# Reshaping a nanobody against a Bacteroidota OmpA family protein

The target, an OmpA family protein from Bacteroidota (possibly a single domain of it): MAKRIFESGSAAILPASVPELKKALLTLKNNVNMGMEIRGHTDDVGTEKYNLALSEARAKAVYDYLVSGGIEPSRLSYTGMGETQPIADNNTPEGRKQNRRTEFKVIAN

The starting binder, a 118-residue nanobody: QVQLVETGGGLVQPGGSLKLSCAASGSISDFDELGWYRQAPGKQRELVATMKRDGSTNSEDSVKGRFTISRDNAKNTVYLQMNSLKPEDTAVYYCNAALIGLFRVFYWGQGTQVTVSS

In silico complex, binder last:
């Protein structure tokens, strides 16, 4: 079963995604010069304005989790990309699922 | 921690060829996907070509038949062979390595400039 990070239409982090967030937290703790940009993405269902806000709130939720776990805020940033950066075809359910994603973009240490 | 460094960019005439290289400081065989992206002035970064762990490739329609992604695992290097270059191929080209799970984790190079003179 594919796990989701957030509840549908929400920035609330699902308990099932916490193990993966703990892995990210540990990686950042073990690599003190590493930074990460957290990017939220949606598919194209809904308005662009709604999707931008949702994706940003989701990226912020991940950011807040990592900061609360002890990561210095200056090592992290977050951005909502909305629907502007598709990686798959929004005209198929499978493509929309791939576009609904959260990315960690590693910044060189 | 993996660093990616692109080389091989430069100025080339329309119709010419270039081969870009992306040297990794660690093993590229550990990644789920390797790729090349490009960003022209005033445009968003776009996919050019990717290669999955199993060797299968995918390319943007506008570069199919002209650009080929390849790799050399022993040298930890990813390549982009670019043939029949056009002015619209002018961009900064970025190497990318990705781990794909619940989150996608991307490592990016600094980019190399390709300029196709008109």
């Amino acid at each position: 079963m594919a796990k989701r990070i957030f509840e549908s239409g929400s920035a609330a982090i699902l308990p099932a995604s916490v193990p993966e967030l703990k892995k990210a937290l540990l990686t950042l703790k073990n690599n003190v010069n590493m930074g990460m940009e957290i990017r939220g993405h949606t598919d194209d269902v809904g308005t662009e304005k709604y999707n931008l806000a949702l994706s940003e709130a989701r990226a912020k939720a991940v950011y807040d989790y990592l900061v609360s776990g002890g990561i210095e805020p200056s090592r992290l940033s977050y951005t909502g990309m909305g629907e502007t950066q598709p990686i798959a075809d929004n005209n198929t359910p499978e493509g929309r699922k791939q576009n609904r994603r959260t990315e960690f973009k590693v910044i060189a240490n | 921690q993996v660093q990616l460094v692109e080389t091989g960019g430069g100025l080339v005439q329309p119709g010419g060829s270039l081969k870009l290289s992306c040297a990794a400081s660690g093993s590229i065989s550990d990644f789920d996907e390797l790729g090349w992206y490009r960003q022209a002035p005033g445009k968003q970064r776009e996919l050019v070509a990717t290669m999955k762990r199993d060797g299968s490739t995918n390319s943007e329609d506008s570069v199919k038949g002209r650009f080929t992604i390849s790799r050399d695992n022993a040298k930890n290097t990813v390549y982009l062979q670019m043939n029949s270059l056009k002015p619209e191929d002018t961009a900064v080209y970025y190497c990318n390595a990705a781990l794909i799970g619940l989150f996608r984790v991307f490592y990016w190079g600094q980019g190399t400039q390709v300029t196709v003179s008109s």

The site on the target combined helical residues, including A16, S17, E20 and L21, with a strand running from R101 to V106 and loop residues such as K3, R4 and I5. Numbering is sequential along each chain and follows no antibody scheme.

Nothing here was measured: the structures were predicted, and each change in binding reflects a model's assessment of the interface. Every variant was compared with the parent sequence, meaning the best design up to that point. The starting nanobody could not be placed on the target with confidence.

## CDR3 along the helix and strand

The first variant, L102Y in the binder's CDR3 loop, outperformed the starting sequence in silico by a wide margin. A defined complex emerged, with Y102 lying against the target's K3, R4, I5, A16, S17 and E20, and its backbone hydrogen bonded to E20. A broad ring with a polar tip may suit this partly charged surface better than leucine does. Y102 was carried forward.

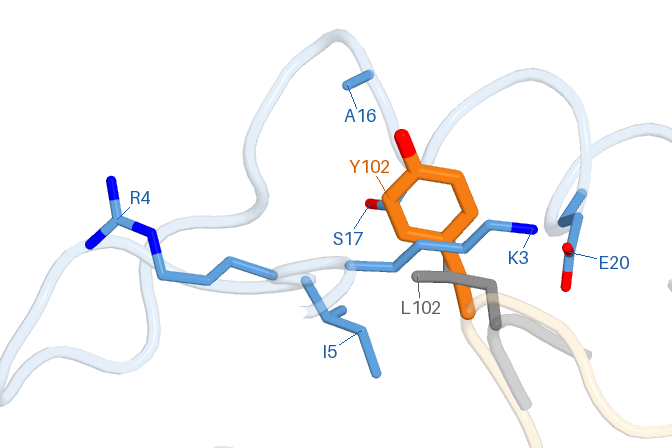
L102Y beside target K3, R4, I5, A16, S17 and E20, with the old side chain in gray, the new one in orange and target residues in blue. In every panel, a dashed line is a polar contact in that particular model; the discussion ignores those that don't recur across predictions.

With F103Y+F106M, the modelled interface improved. Binder F103 had nestled among the target's I5, E20, L21, T102 and F104, with a backbone hydrogen bond to E20. Tyrosine kept all of this and added packing and a hydrogen bond with S17. Binder M106, like the phenylalanine before it, touched target E103 and paired backbone to backbone with target F104 and V106. This variant alone could not show which mutation helped, and both entered the parent sequence.

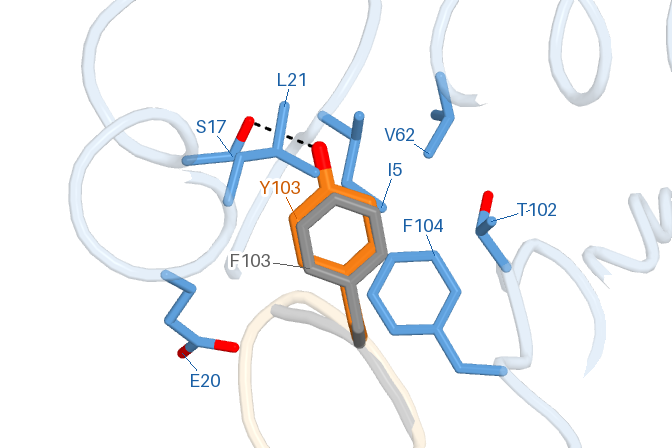
F103Y among target I5, S17, E20, L21, V62, T102 and F104.

V105W left the modelled interface about level. Binder V105 had touched only target F104, whereas tryptophan also reached A24, T27 and M36 and hydrogen bonded to E20. Elsewhere, binder M106 gained contact with target F104, while Y102 lost its packing against E20. There was evidently room for a large ring, but the extra contacts brought no net predicted benefit, and valine stayed.

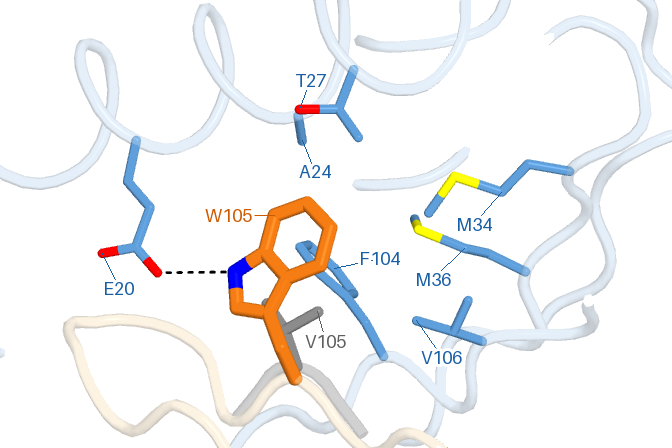
V105W with target E20, A24, T27, M34, M36, F104 and V106.

## Positions 106 and 107 at the strand

Y107K underperformed badly in silico. The binder's tyrosine had rested against target V106, and with lysine the model no longer settled on a binding mode. A flexible, charged side chain is plausibly a poor substitute for a ring beside a hydrophobic valine, though that modest contact hardly explains so large a drop.

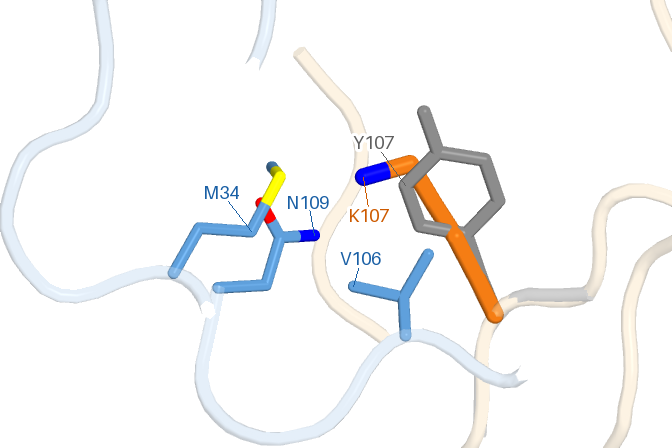
Y107K, overlaid on the parent's pose, near target M34, V106 and N109.

The modelled interface deteriorated sharply with M106D, and the complex became uncertain. Methionine had lain against target E103 while its backbone bonded to the strand. Aspartate would put a negative charge next to that glutamate, and the repulsion could unsettle the backbone pairing as well.

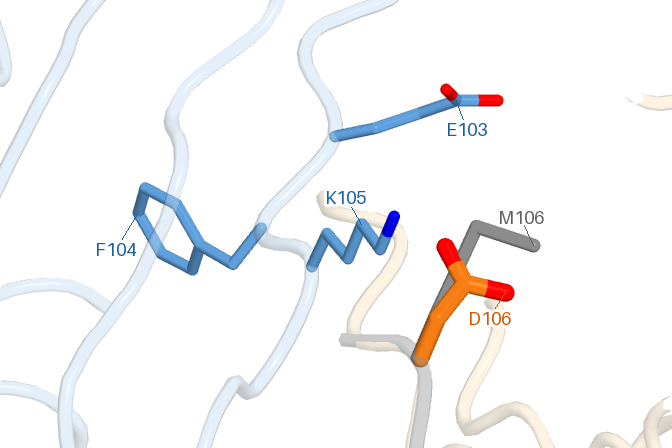
M106D, overlaid on the parent's pose, beside target E103, F104 and K105.

## Position 102, between loop and helix

Y102W fell far behind the parent sequence in silico. Tyrosine had bridged the target's K3–I5 loop and the helix at A16, S17 and E20, but tryptophan yielded no reliable placement. Being aromatic was not enough here, perhaps because the double ring was too wide or lacked tyrosine's hydroxyl.

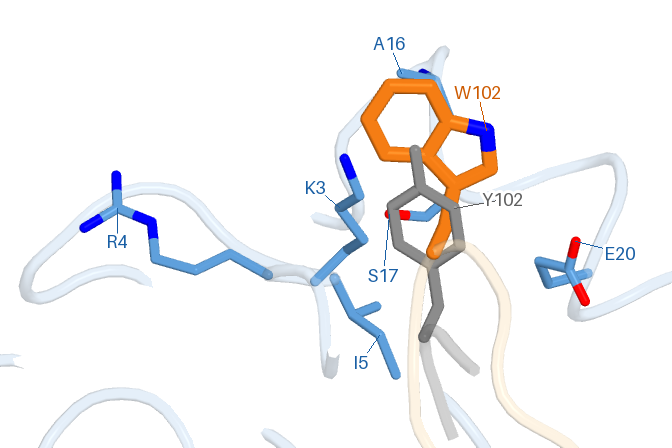
Y102W with target K3, R4, I5, A16, S17 and E20.

Y102D also underperformed heavily in the model, leaving the binder without a dependable pose. Although the target's K3 and R4 are positively charged, aspartate is probably too short to cover the surface that tyrosine did, and it would bring a negative charge close to E20.

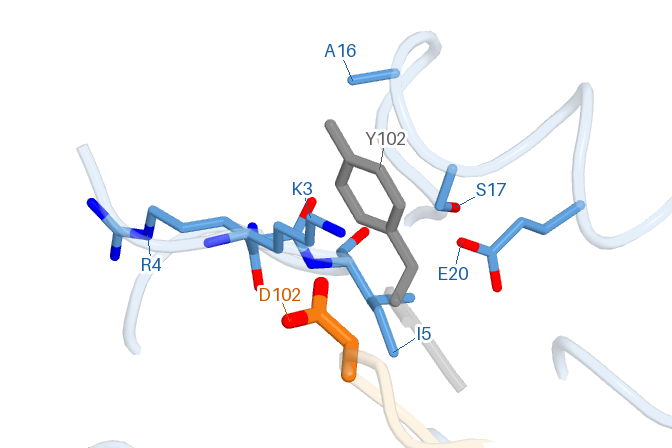
Y102D, overlaid on the parent's pose, near target K3, R4, I5, A16, S17 and E20.

## The side chain facing target E103

M106L outperformed the parent sequence in silico. Leucine made the same contacts as methionine, resting on target E103 and keeping the backbone hydrogen bonds to target F104 and V106. Nearby, binder R104 picked up packing against target R101. The contacts say little about the gain, although a less flexible side chain may have steadied the pairing. L106 joined Y102 and Y103 in the parent sequence.

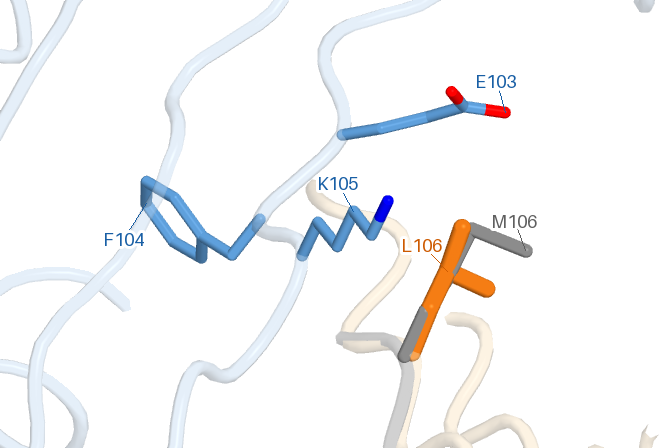
M106L beside target E103, F104 and K105.

L106T made little difference to the modelled interface. Threonine preserved leucine's packing and backbone bonds and added a hydrogen bond to target E103, as did the binder's framework residue W108. Meanwhile, binder R104 lost its packing against target R101 and E103. These changes may have cancelled out. A small, neutral polar residue was tolerated, but leucine was retained.

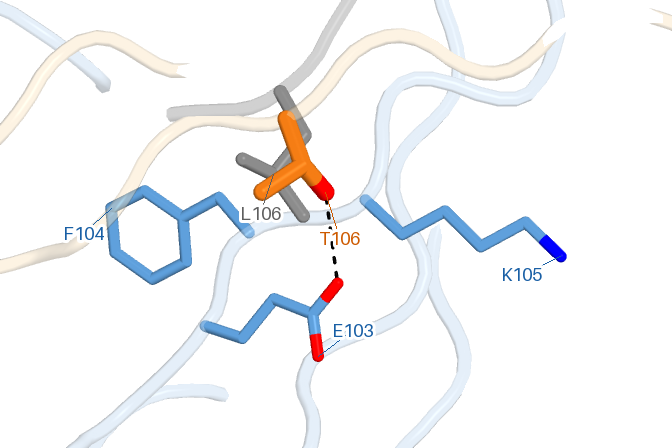
L106T beside target E103, F104 and K105.

## Residues 102 to 104 and the pocket by the helix

Under Y102S+R104T, the modelled interface deteriorated greatly and no convincing pose remained. In this parent, Y102 had covered the target's K3, R4, A16, S17 and E20. Binder R104 had leaned on target R101 and E103, despite sharing R101's charge, and its backbone had bonded to target T102 and F104. Both replacements were much smaller and presumably gave up packing, but their effects could not be separated.

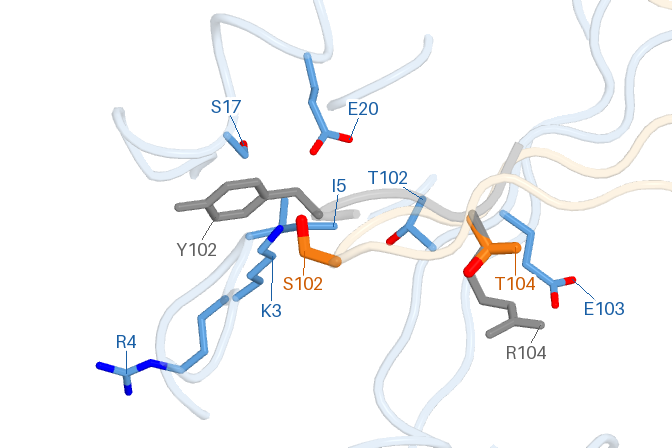
Y102S+R104T, overlaid on the parent's pose, with target K3, R4, I5, S17, E20, T102 and E103.

Y103N underperformed the parent sequence by a large margin in silico, and the model lost confidence in the binder's position. Tyrosine had filled a pocket lined by the target's I5, L21, T102 and F104, while hydrogen bonding to S17. Asparagine can form hydrogen bonds too, but it is short and polar, and would likely leave the hydrophobic lining poorly covered.

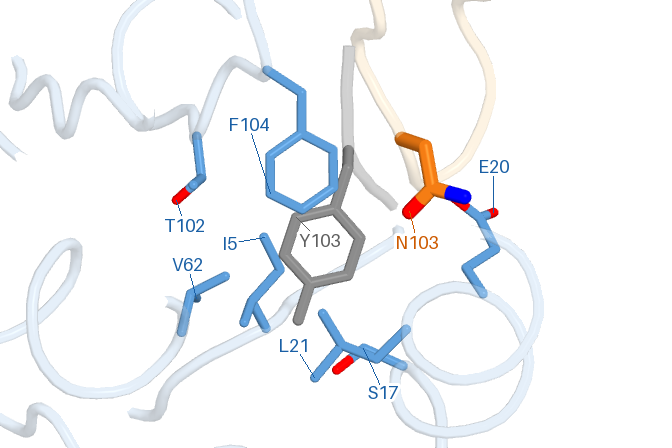
Y103N, overlaid on the parent's pose, among target I5, S17, E20, L21, V62, T102 and F104.

The reversion Y103F performed about as well as the parent sequence in silico. Phenylalanine lost the hydrogen bond to target S17, but kept tyrosine's packing partners and the backbone bond to E20, and also touched V62. The hydroxyl thus appeared dispensable. That hints that F106M drove the earlier gain from F103Y+F106M, although position 106 had changed since then. Y103 remained in place.

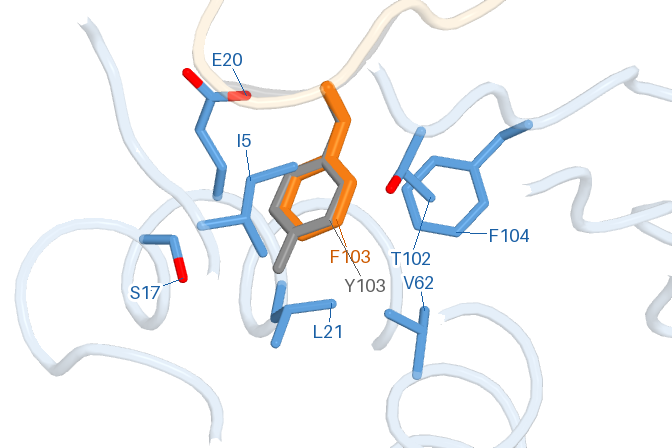
Y103F among target I5, S17, E20, L21, V62, T102 and F104.

## Side-chain shape at the strand and in the pocket

With Y107V, the modelled interface deteriorated severely. The binder's tyrosine had contacted target V106, and the valine variant could not be docked with any certainty. Since valine is itself hydrophobic, the result suggests that the size or shape of the ring mattered beyond simply avoiding a charge.

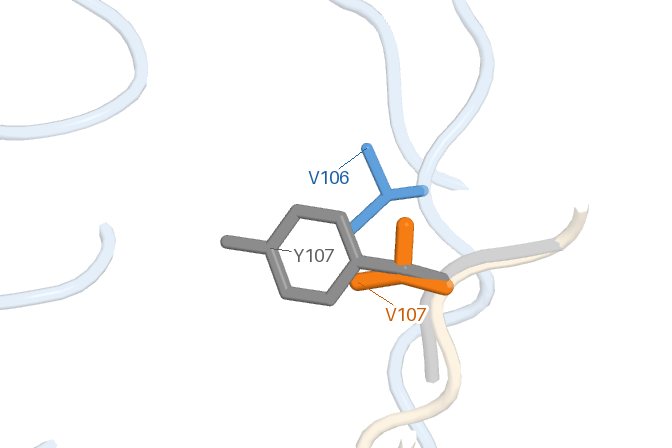
Y107V, overlaid on the parent's pose, next to target V106.

Y103L strongly underperformed in silico. This time a pose survived: leucine still touched the target's I5, E20, L21, T102 and F104 and kept the backbone bond to E20, losing only the packing and hydrogen bond with S17. Phenylalanine had managed without that hydrogen bond, so the likelier problem was that leucine filled the pocket less fully than a flat ring.

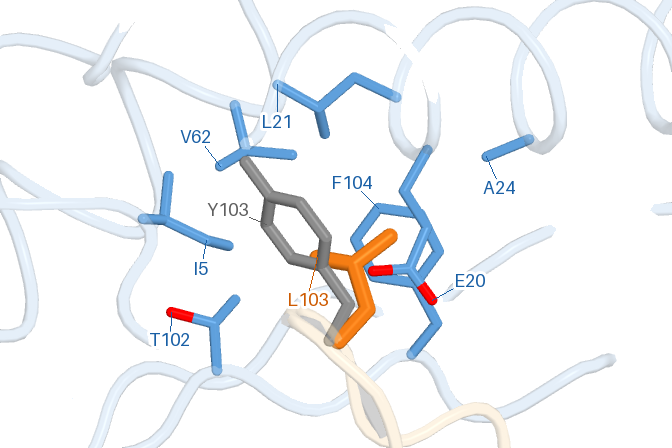
Y103L among target I5, E20, L21, A24, V62, T102 and F104.

The pair G101N+Y103W caused a steep deterioration of the modelled interface, leaving no trustworthy pose. Binder G101 had only grazed the target's K3 and E20, while Y103 had occupied the pocket. Tryptophan may have overfilled that space, or the loop may have needed glycine's flexibility. Neither mutation was tried alone, so the cause stayed open.

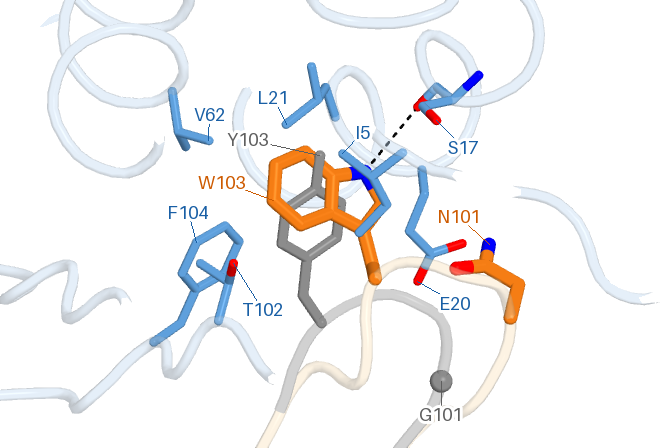
G101N+Y103W with target I5, S17, E20, L21, V62, T102 and F104.

Y103F+L106Y underperformed the parent sequence in silico. Binder F103 again traded the hydrogen bond to target S17 for contact with V62. Binder Y106 kept leucine's packing and backbone pairing and added a hydrogen bond to target E103, while Y102 regained contact with target I5. Because Y103F alone had been neutral, L106Y was the probable cause. The contacts do not explain the loss, though a bulky ring may sit less comfortably on this strand.

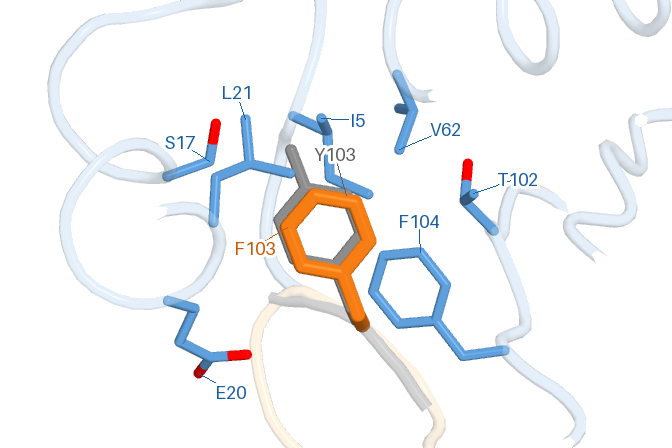
Y103F, from Y103F+L106Y, among target I5, S17, E20, L21, V62, T102 and F104.

Y107S ended up far below the parent sequence in silico, with the binder's placement unresolved. Serine offers little to replace tyrosine's packing against target V106. Taken with the lysine and valine variants, this suggested a need for the ring, possibly to support the binder's own loop as well as to touch the target.

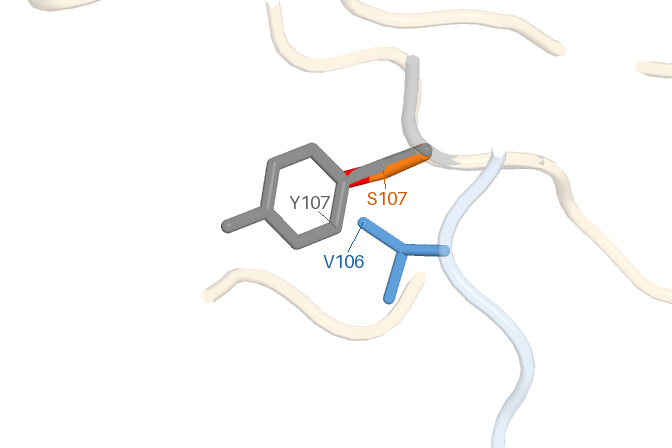
Y107S, overlaid on the parent's pose, next to target V106.

## What this target wants from a binder

The best design overall carried L102Y+F103Y+F106L relative to the start: QVQLVETGGGLVQPGGSLKLSCAASGSISDFDELGWYRQAPGKQRELVATMKRDGSTNSEDSVKGRFTISRDNAKNTVYLQMNSLKPEDTAVYYCNAALIGYYRVLYWGQGTQVTVSS

It far outperformed the starting nanobody in silico and had a confidently predicted interface. CDR3 supplied most of the contacts, with framework W108 resting against target K105.

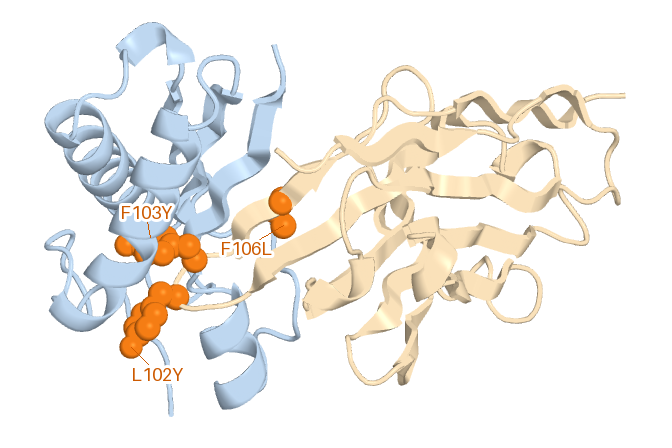
The final complex, with the target in pale blue, the binder in pale orange and side chains that differ from the start as orange spheres.

The predictions favored three aromatic anchors on the binder. Position 102 needed tyrosine to span the target's loop and helix, and leucine, tryptophan and aspartate all fared much worse. Position 103 wanted tyrosine or phenylalanine in the pocket by target I5, L21 and F104, where leucine and asparagine were poor substitutes. Position 107 preferred tyrosine against target V106 over lysine, valine or serine.

Between these anchors, the backbones of binder residues 104 and 106 paired with the target's strand. The predictions favored a small or medium uncharged side chain at 106, either leucine or threonine, and argued against aspartate and probably large rings. Position 105 accepted valine or tryptophan about equally. Binder G101 and R104 were changed only in pairs, so their own requirements remained unknown.

Above all, the predictions favored preserving the rings and the strand pairing, and keeping negative charge at 102 and 106 away from the target's E20 and E103. Extra hydrogen bonds were not enough on their own to improve predicted binding.